The site on this ArsR family transcriptional regulator from a Burkholderiaceae bacterium posed a mixed chemical problem. Prolines and other nonpolar residues lay among acidic side chains and exposed loop backbone, so a binder had to cover greasy surface without leaving polar groups buried and unpaired.

Target sequence: MKLQCKHIPTRPILEFIGSFNGEWCFTFHNHERSVFNVIGDIPWNLALAKMRSLIRRGLVSGCGCGCRGDFVLTEKGKAYLNEAQ

Starting nanobody sequence: EVQLVESGGGLVQAGGFLRLSCELRGSTTNFRVRAWFRQAPGKEREFVAGMDWKTYYAEFVKGRFTISRDNAKSTVYLQMSSLKPEDTAIYFCARPLIPVEEYREENFVYWGRGTQVTVSS

All structures and binding effects described here were computed and would still need testing at the bench. Residues are numbered sequentially along each chain, without an antibody numbering scheme. Every replacement was made in the nanobody, on the running best at the time, which was initially the starting design.

## Mutant 1: T29->Y

T29 in CDR1 rested against the target's D41 and hydrogen-bonded to it. With T29->Y, the nanobody was predicted to bind far more weakly. No reliable pose emerged, so loss of that bond was only a possible explanation.

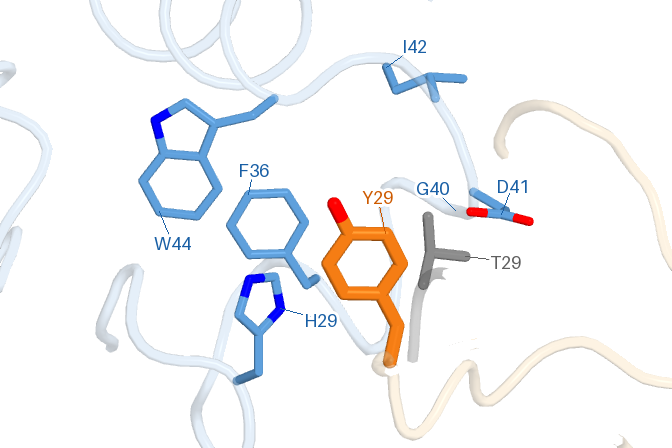
T29->Y near the target's H29, D41 and I42, with the old side chain gray, the new one orange and target residues blue. Dashes in these pictures mark polar contacts in a single prediction; a bond that most other predictions lack is treated as absent in the text.

## Mutant 2: R32->T and I98->F

R32 in CDR1 lay against the target's N37, sharing a backbone hydrogen bond with it, while I98 in CDR3 touched the target's L3 and P9. Much weaker binding was predicted for R32->T with I98->F. The complex could not be modelled with confidence, and neither replacement could be singled out.

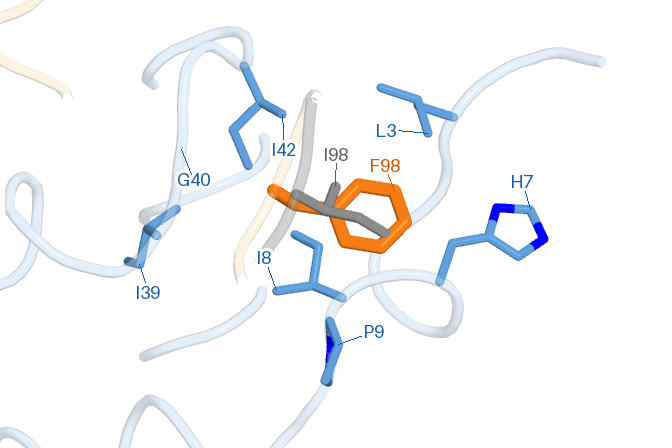
I98->F beside the target's L3, I8 and P9.

## Mutant 3: P99->V

P99->V changed a CDR3 proline that sat against the target's P9, P12 and I39. This mutant was predicted to bind far more tightly and became the running best.

V99 kept those contacts, reached the target's V38 and formed a backbone hydrogen bond with I39. Nearby, the binder's L97 and I98 picked up the target's I42 and I8, respectively. Proline lacks a backbone NH, so valine probably helped by supplying that donor while remaining compact and nonpolar.

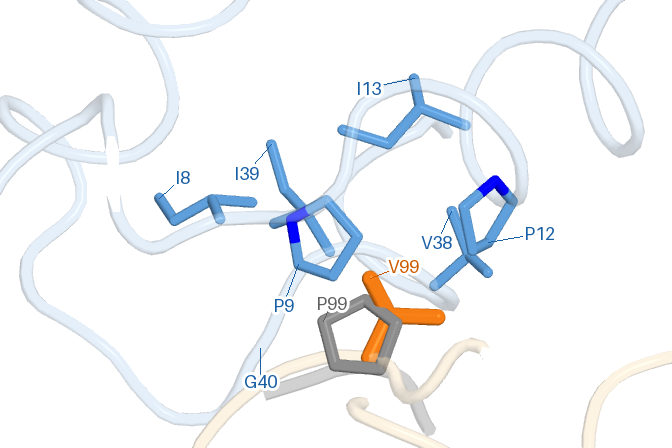
P99->V among the target's P9, P12, V38 and I39.

## Mutant 4: T29->Y with V99 present

T29->Y was tried on the new running best, where T29 still touched and hydrogen-bonded to the target's D41. Predicted binding was again much weaker. This time there was a pose, with Y29 against the target's H29 and D41 but without the hydrogen bond. Tyrosine's hydroxyl probably lay too far from the backbone to stand in for threonine's.

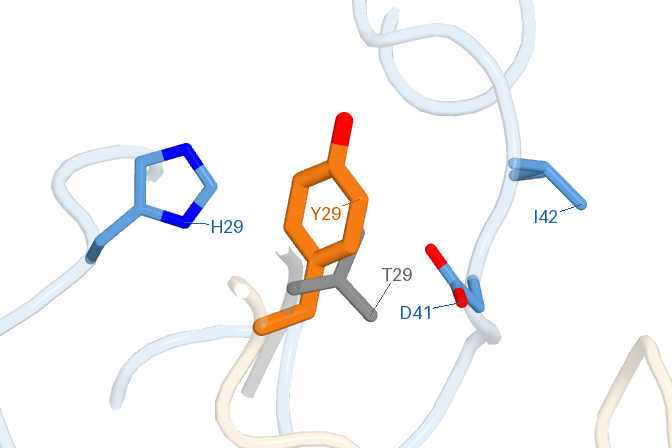
T29->Y next to the target's H29, D41 and I42.

## Mutant 5: R95->G and V100->T

R95->G and V100->T both fell in CDR3, where R95 formed a salt bridge with the target's D41 and V100 only grazed its P12. The pair was predicted to bind far more weakly and gave no dependable pose. Losing the charge pair was a plausible cause, although the replacements were not tested separately.

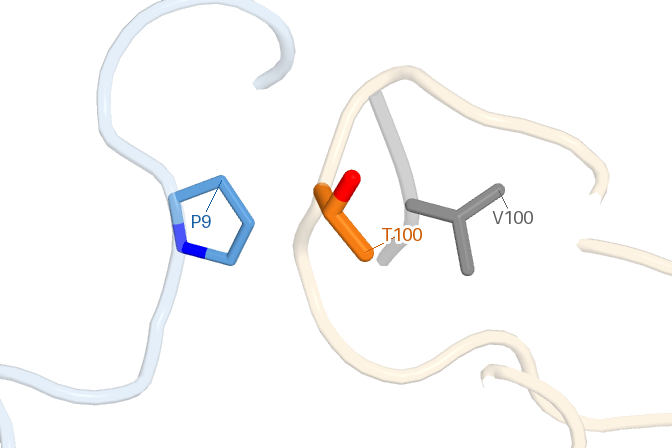
V100->T near the target's P9, with the mutant laid onto the earlier design's pose.

## Mutant 6: K54->R

K54 in CDR2 made only marginal contact with the target's helical E15. K54->R was predicted to tighten binding and was carried forward. R54 formed a salt bridge with E15, probably because arginine's longer reach and broad guanidinium group met the carboxylate more easily.

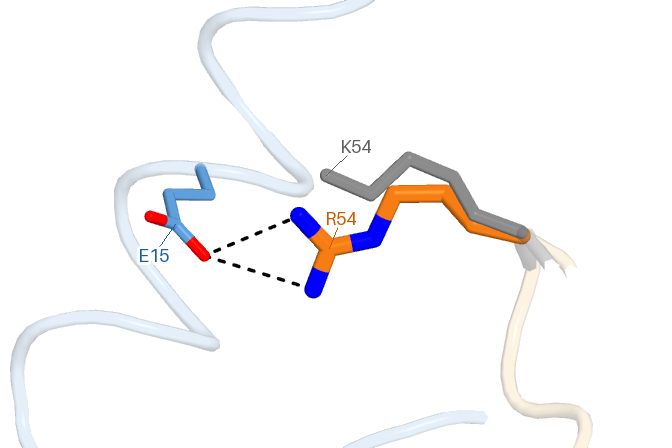
K54->R beside the target's E15.

## Mutant 7: I98->H

I98->H put a polar ring where isoleucine touched the target's L3 and I8. Predicted binding was essentially unchanged, and the running best stayed. H98 kept both contacts and hydrogen-bonded to the backbone of the target's H7, while the binder's L97 lost touch with the target's I42. Gain and loss may have cancelled.

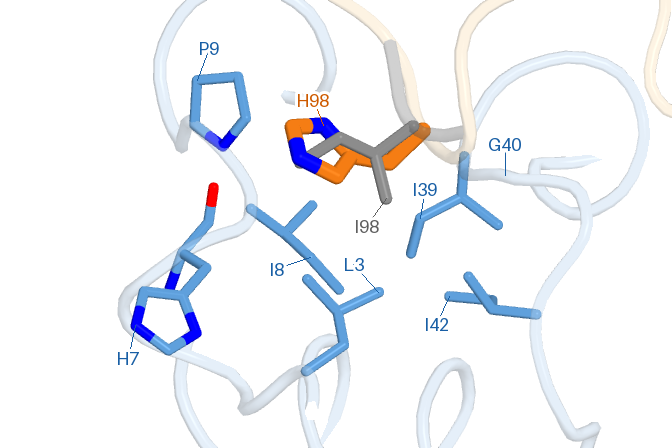
I98->H near the target's L3, H7 and I8.

## Mutant 8: T29->Y and V99->A

T29->Y was paired with V99->A. T29 had hydrogen-bonded to the target's D41, and V99 had touched its P9, P12 and I39. The mutant was predicted to bind more weakly.

Y29 lay against the target's D41, I42 and P43 without a hydrogen bond. A99 retained the backbone bond to I39 but otherwise touched only P12, which the binder's W53 no longer reached. Either replacement could have contributed, and the contacts did not explain why the penalty was milder than for T29->Y alone.

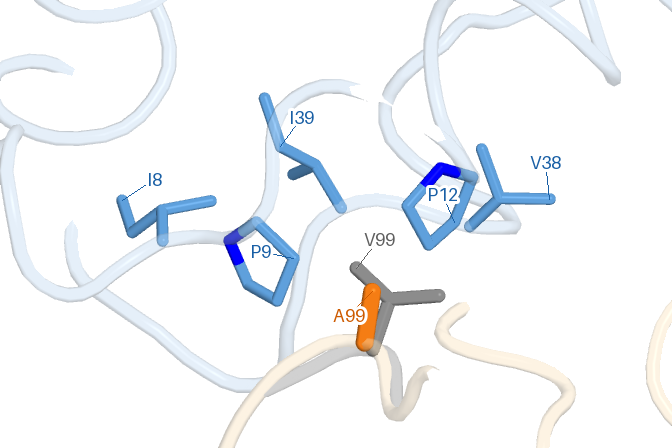
V99->A among the target's P9, P12 and I39.

## Mutant 9: F31->L

F31 in CDR1 covered the target's V38, I39, G40 and D41. F31->L left the nanobody predicted to bind much more weakly. Leucine reached only V38 and G40. The binder's I98 gained contact with G40, but its N30 lost a hydrogen bond to the backbone of the target's H29. A broad, flat ring apparently suited this stretch better than a branched chain.

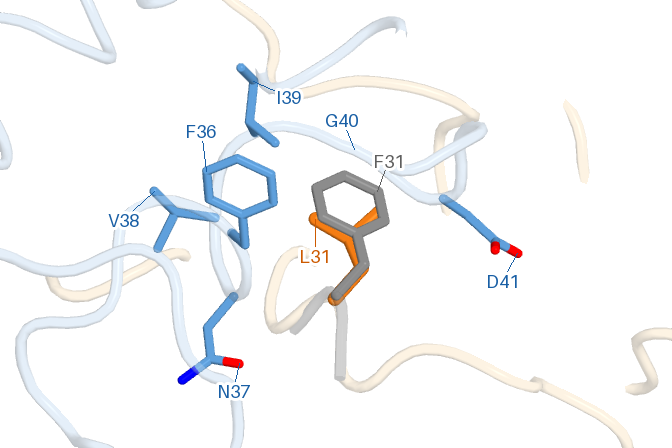
F31->L against the target's V38, I39, G40 and D41.

## Mutant 10: Y110->L

Y110->L altered a CDR3 residue that just brushed the target's D41. Binding was predicted to stay about the same, and the replacement was not kept. L110 made no lasting target contact, suggesting that the tyrosine had contributed little.

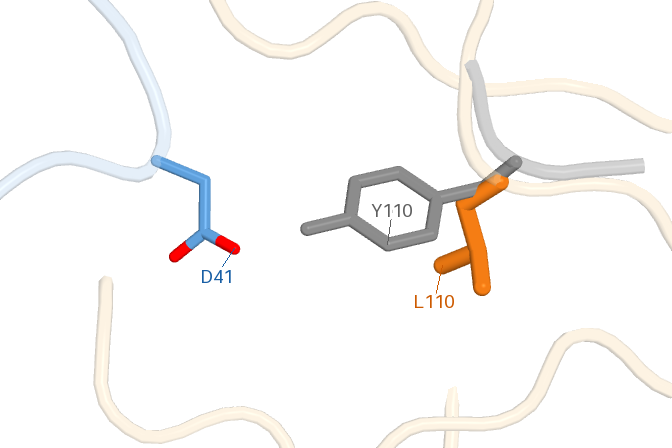
Y110->L near the target's D41.

## Mutant 11: W53->E and V99->Y

W53 in CDR2 lay across the target's P12, E15, F16 and V38, while V99 nestled against its P9, P12 and I39. Together, W53->E and V99->Y were predicted to weaken binding greatly, and no trustworthy pose was found. Glutamate might have repelled E15, or tyrosine might have been too bulky, but the effects could not be separated.

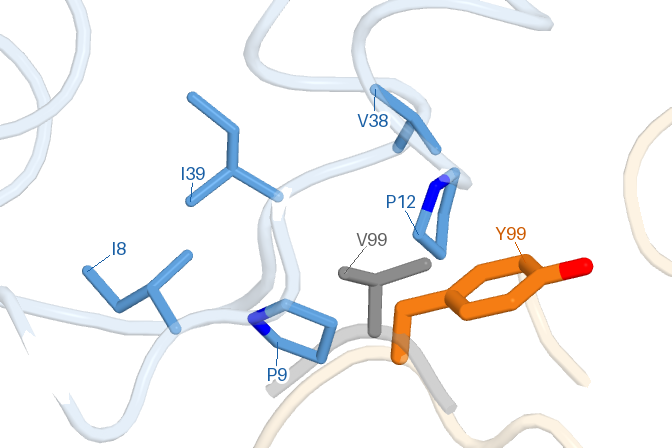
V99->Y beside the target's P9, P12 and I39.

## Mutant 12: Y110->F

Y110->F removed the hydroxyl from the tyrosine that skimmed the target's D41. The prediction showed no appreciable change in binding, so Y110 remained. F110 had no persistent target contact. The binder's N30 and L97 also let go of the target's H29 and I42, respectively, at no evident cost.

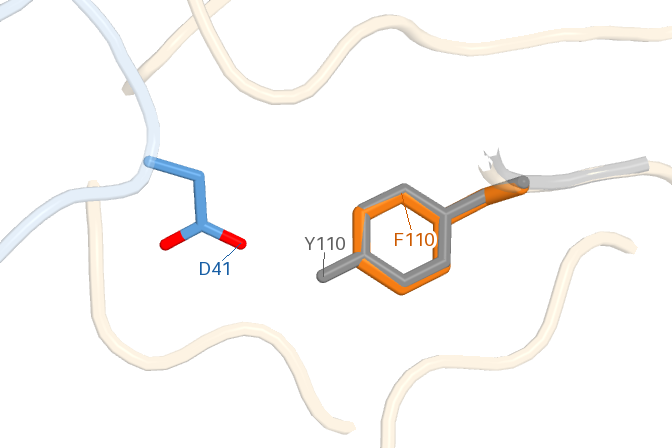
Y110->F near the target's D41.

## Mutant 13: L97->F

L97 in CDR3 touched the target's L3 and I42 and shared a backbone hydrogen bond with D41. The L97->F mutant was predicted to bind more weakly. The backbone bond survived, but both nonpolar contacts vanished, as did the bond from the binder's N30 to the target's H29. The rigid ring probably could not settle where leucine had fitted.

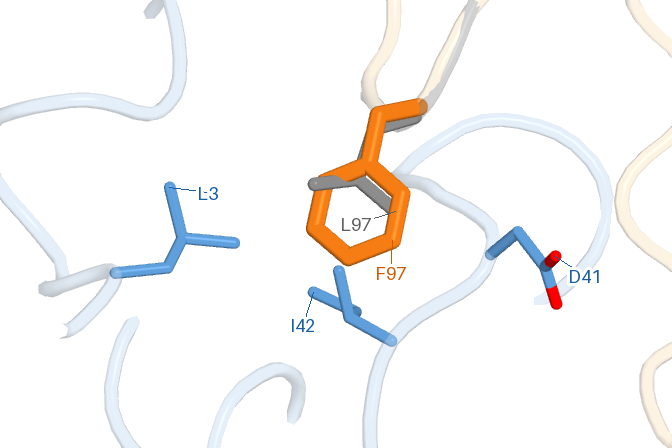
L97->F beside the target's L3, D41 and I42.

## Mutant 14: R32->Y and V33->I

R32->Y and V33->I changed neighbors in CDR1. R32 now had a salt bridge to the target's E32 as well as its contact and backbone bond with N37, whereas V33 had no stable contact. Tighter binding was predicted, making this the running best.

Y32 gave up the salt bridge, kept the N37 interactions and added the target's V38, which I33 also lightly touched. The binder's N30 lost its bond to the target's H29. Better coverage of V38 may have outweighed the polar losses, though neither replacement could be credited alone.

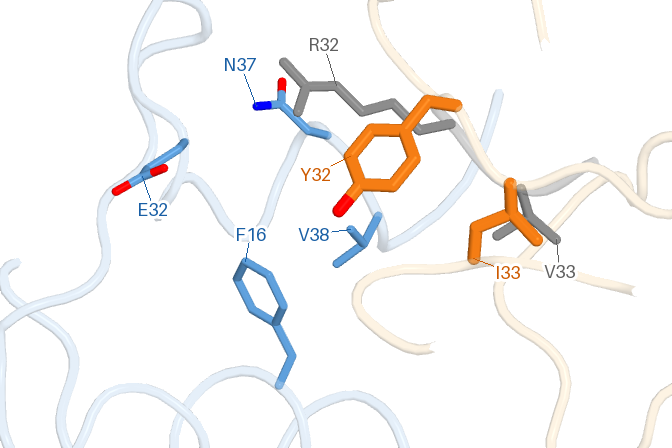
R32->Y and V33->I near the target's E32, N37 and V38.

## Mutant 15: F31->L and W53->F

F31->L and W53->F shrank the side chains covering, respectively, the target's V38 to D41 stretch and its P12, E15, F16 and V38. This combination was predicted to bind far more weakly.

L31 lost all steady contact, while F53 left P12 and V38 and reached the target's S19. Smaller gains and losses occurred elsewhere. Since F31->L had been costly alone, the share due to W53->F was unclear.

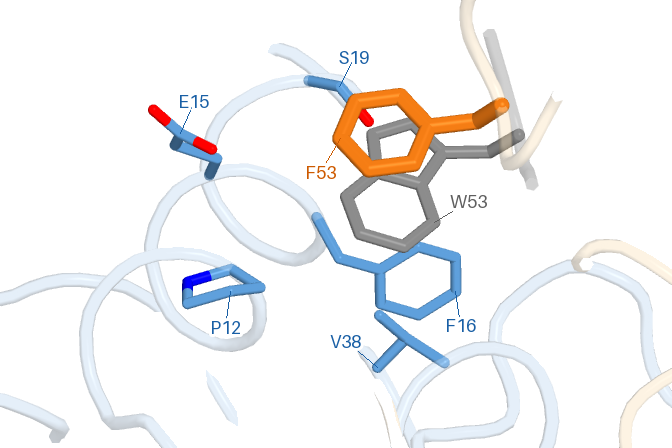
W53->F among the target's P12, E15, F16 and S19.

## Mutant 16: V99->G

V99->G removed the side chain that touched the target's P9, P12 and I39. Predicted binding became much weaker. G99 kept only the backbone bond to I39, and the binder's W53 traded the target's P12 for S19. The hydrogen bond was apparently insufficient without a side chain to fill the space and steady the loop.

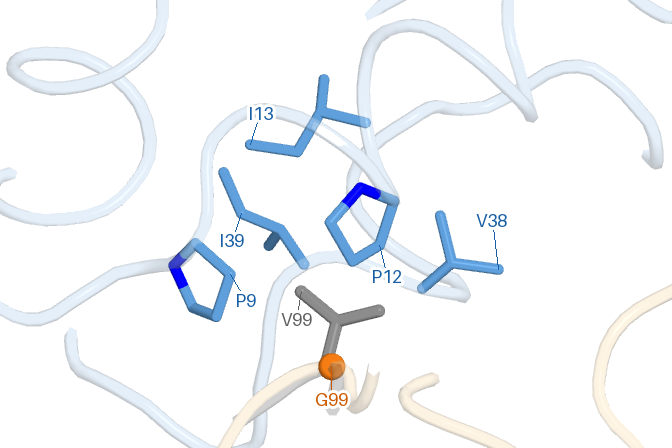
V99->G beside the target's P9, P12 and I39.

## Mutant 17: F31->R and V99->M

F31 covered the target's V38 to D41, and V99 touched its P9, P12 and I39, bonding to the I39 backbone. With F31->R and V99->M, the nanobody was predicted to bind far more weakly.

R31 only grazed the target's N37. M99 added the target's I13 and V38 but lost the backbone bond, and the binder's Y32 lost its own to N37. The extra nonpolar contact seemingly could not offset a disrupted CDR1 and missing hydrogen bonds, though either replacement could have been responsible.

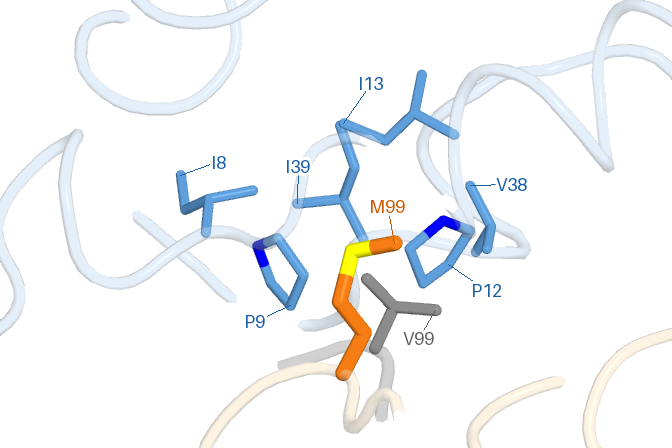
V99->M among the target's P9, P12, I13, V38 and I39.

## Mutant 18: T29->A and W53->F

T29->A replaced the threonine bonded to the target's D41, and W53->F replaced the tryptophan spanning its P12, E15, F16 and V38. Much weaker binding was predicted. A29 still touched D41 but had no hydroxyl to offer, and F53 again exchanged P12 for S19. Both losses may have mattered, as may slight rearrangements elsewhere.

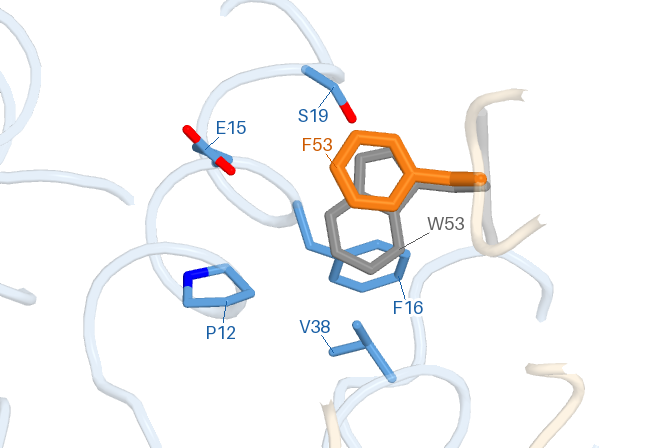
W53->F near the target's P12, E15, F16, S19 and V38.

## What the target favored

The best design was mutant 14, carrying P99->V, K54->R, R32->Y and V33->I. It had a confidently modelled interface and was predicted to bind far more tightly than the starting nanobody.

Final sequence: EVQLVESGGGLVQAGGFLRLSCELRGSTTNFYIRAWFRQAPGKEREFVAGMDWRTYYAEFVKGRFTISRDNAKSTVYLQMSSLKPEDTAIYFCARPLIVVEEYREENFVYWGRGTQVTVSS

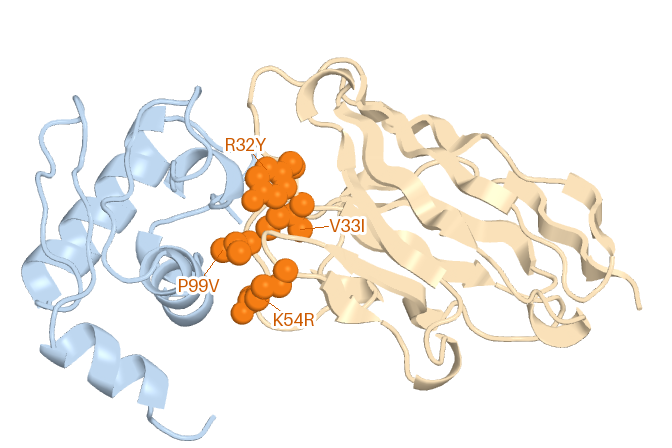
The whole final complex, with the target pale blue, the binder pale orange and side chains differing from the start as orange spheres.

The predictions favored a compact nonpolar residue with a free backbone NH at binder position 99, meeting the target's P9, P12 and I39. They also favored phenylalanine at 31 over the target's V38 to D41, leucine at 97 against its L3 and I42, and arginine at 54 opposite its E15. The binder's small, hydroxyl-bearing T29 and positive R95 served the target's D41, while W53 covered the helix around P12 and F16, although R95 and W53 were only ever replaced alongside other residues. Y32 with I33 was favored as a pair near the target's V38.

Binder position 98 tolerated histidine, and 110 accepted leucine or phenylalanine. The predictions argued against tyrosine at 29, leucine at 31, phenylalanine at 97, and proline or glycine at 99, and more tentatively against anything that disturbed the backbone hydrogen bonds to the target's N37 and I39.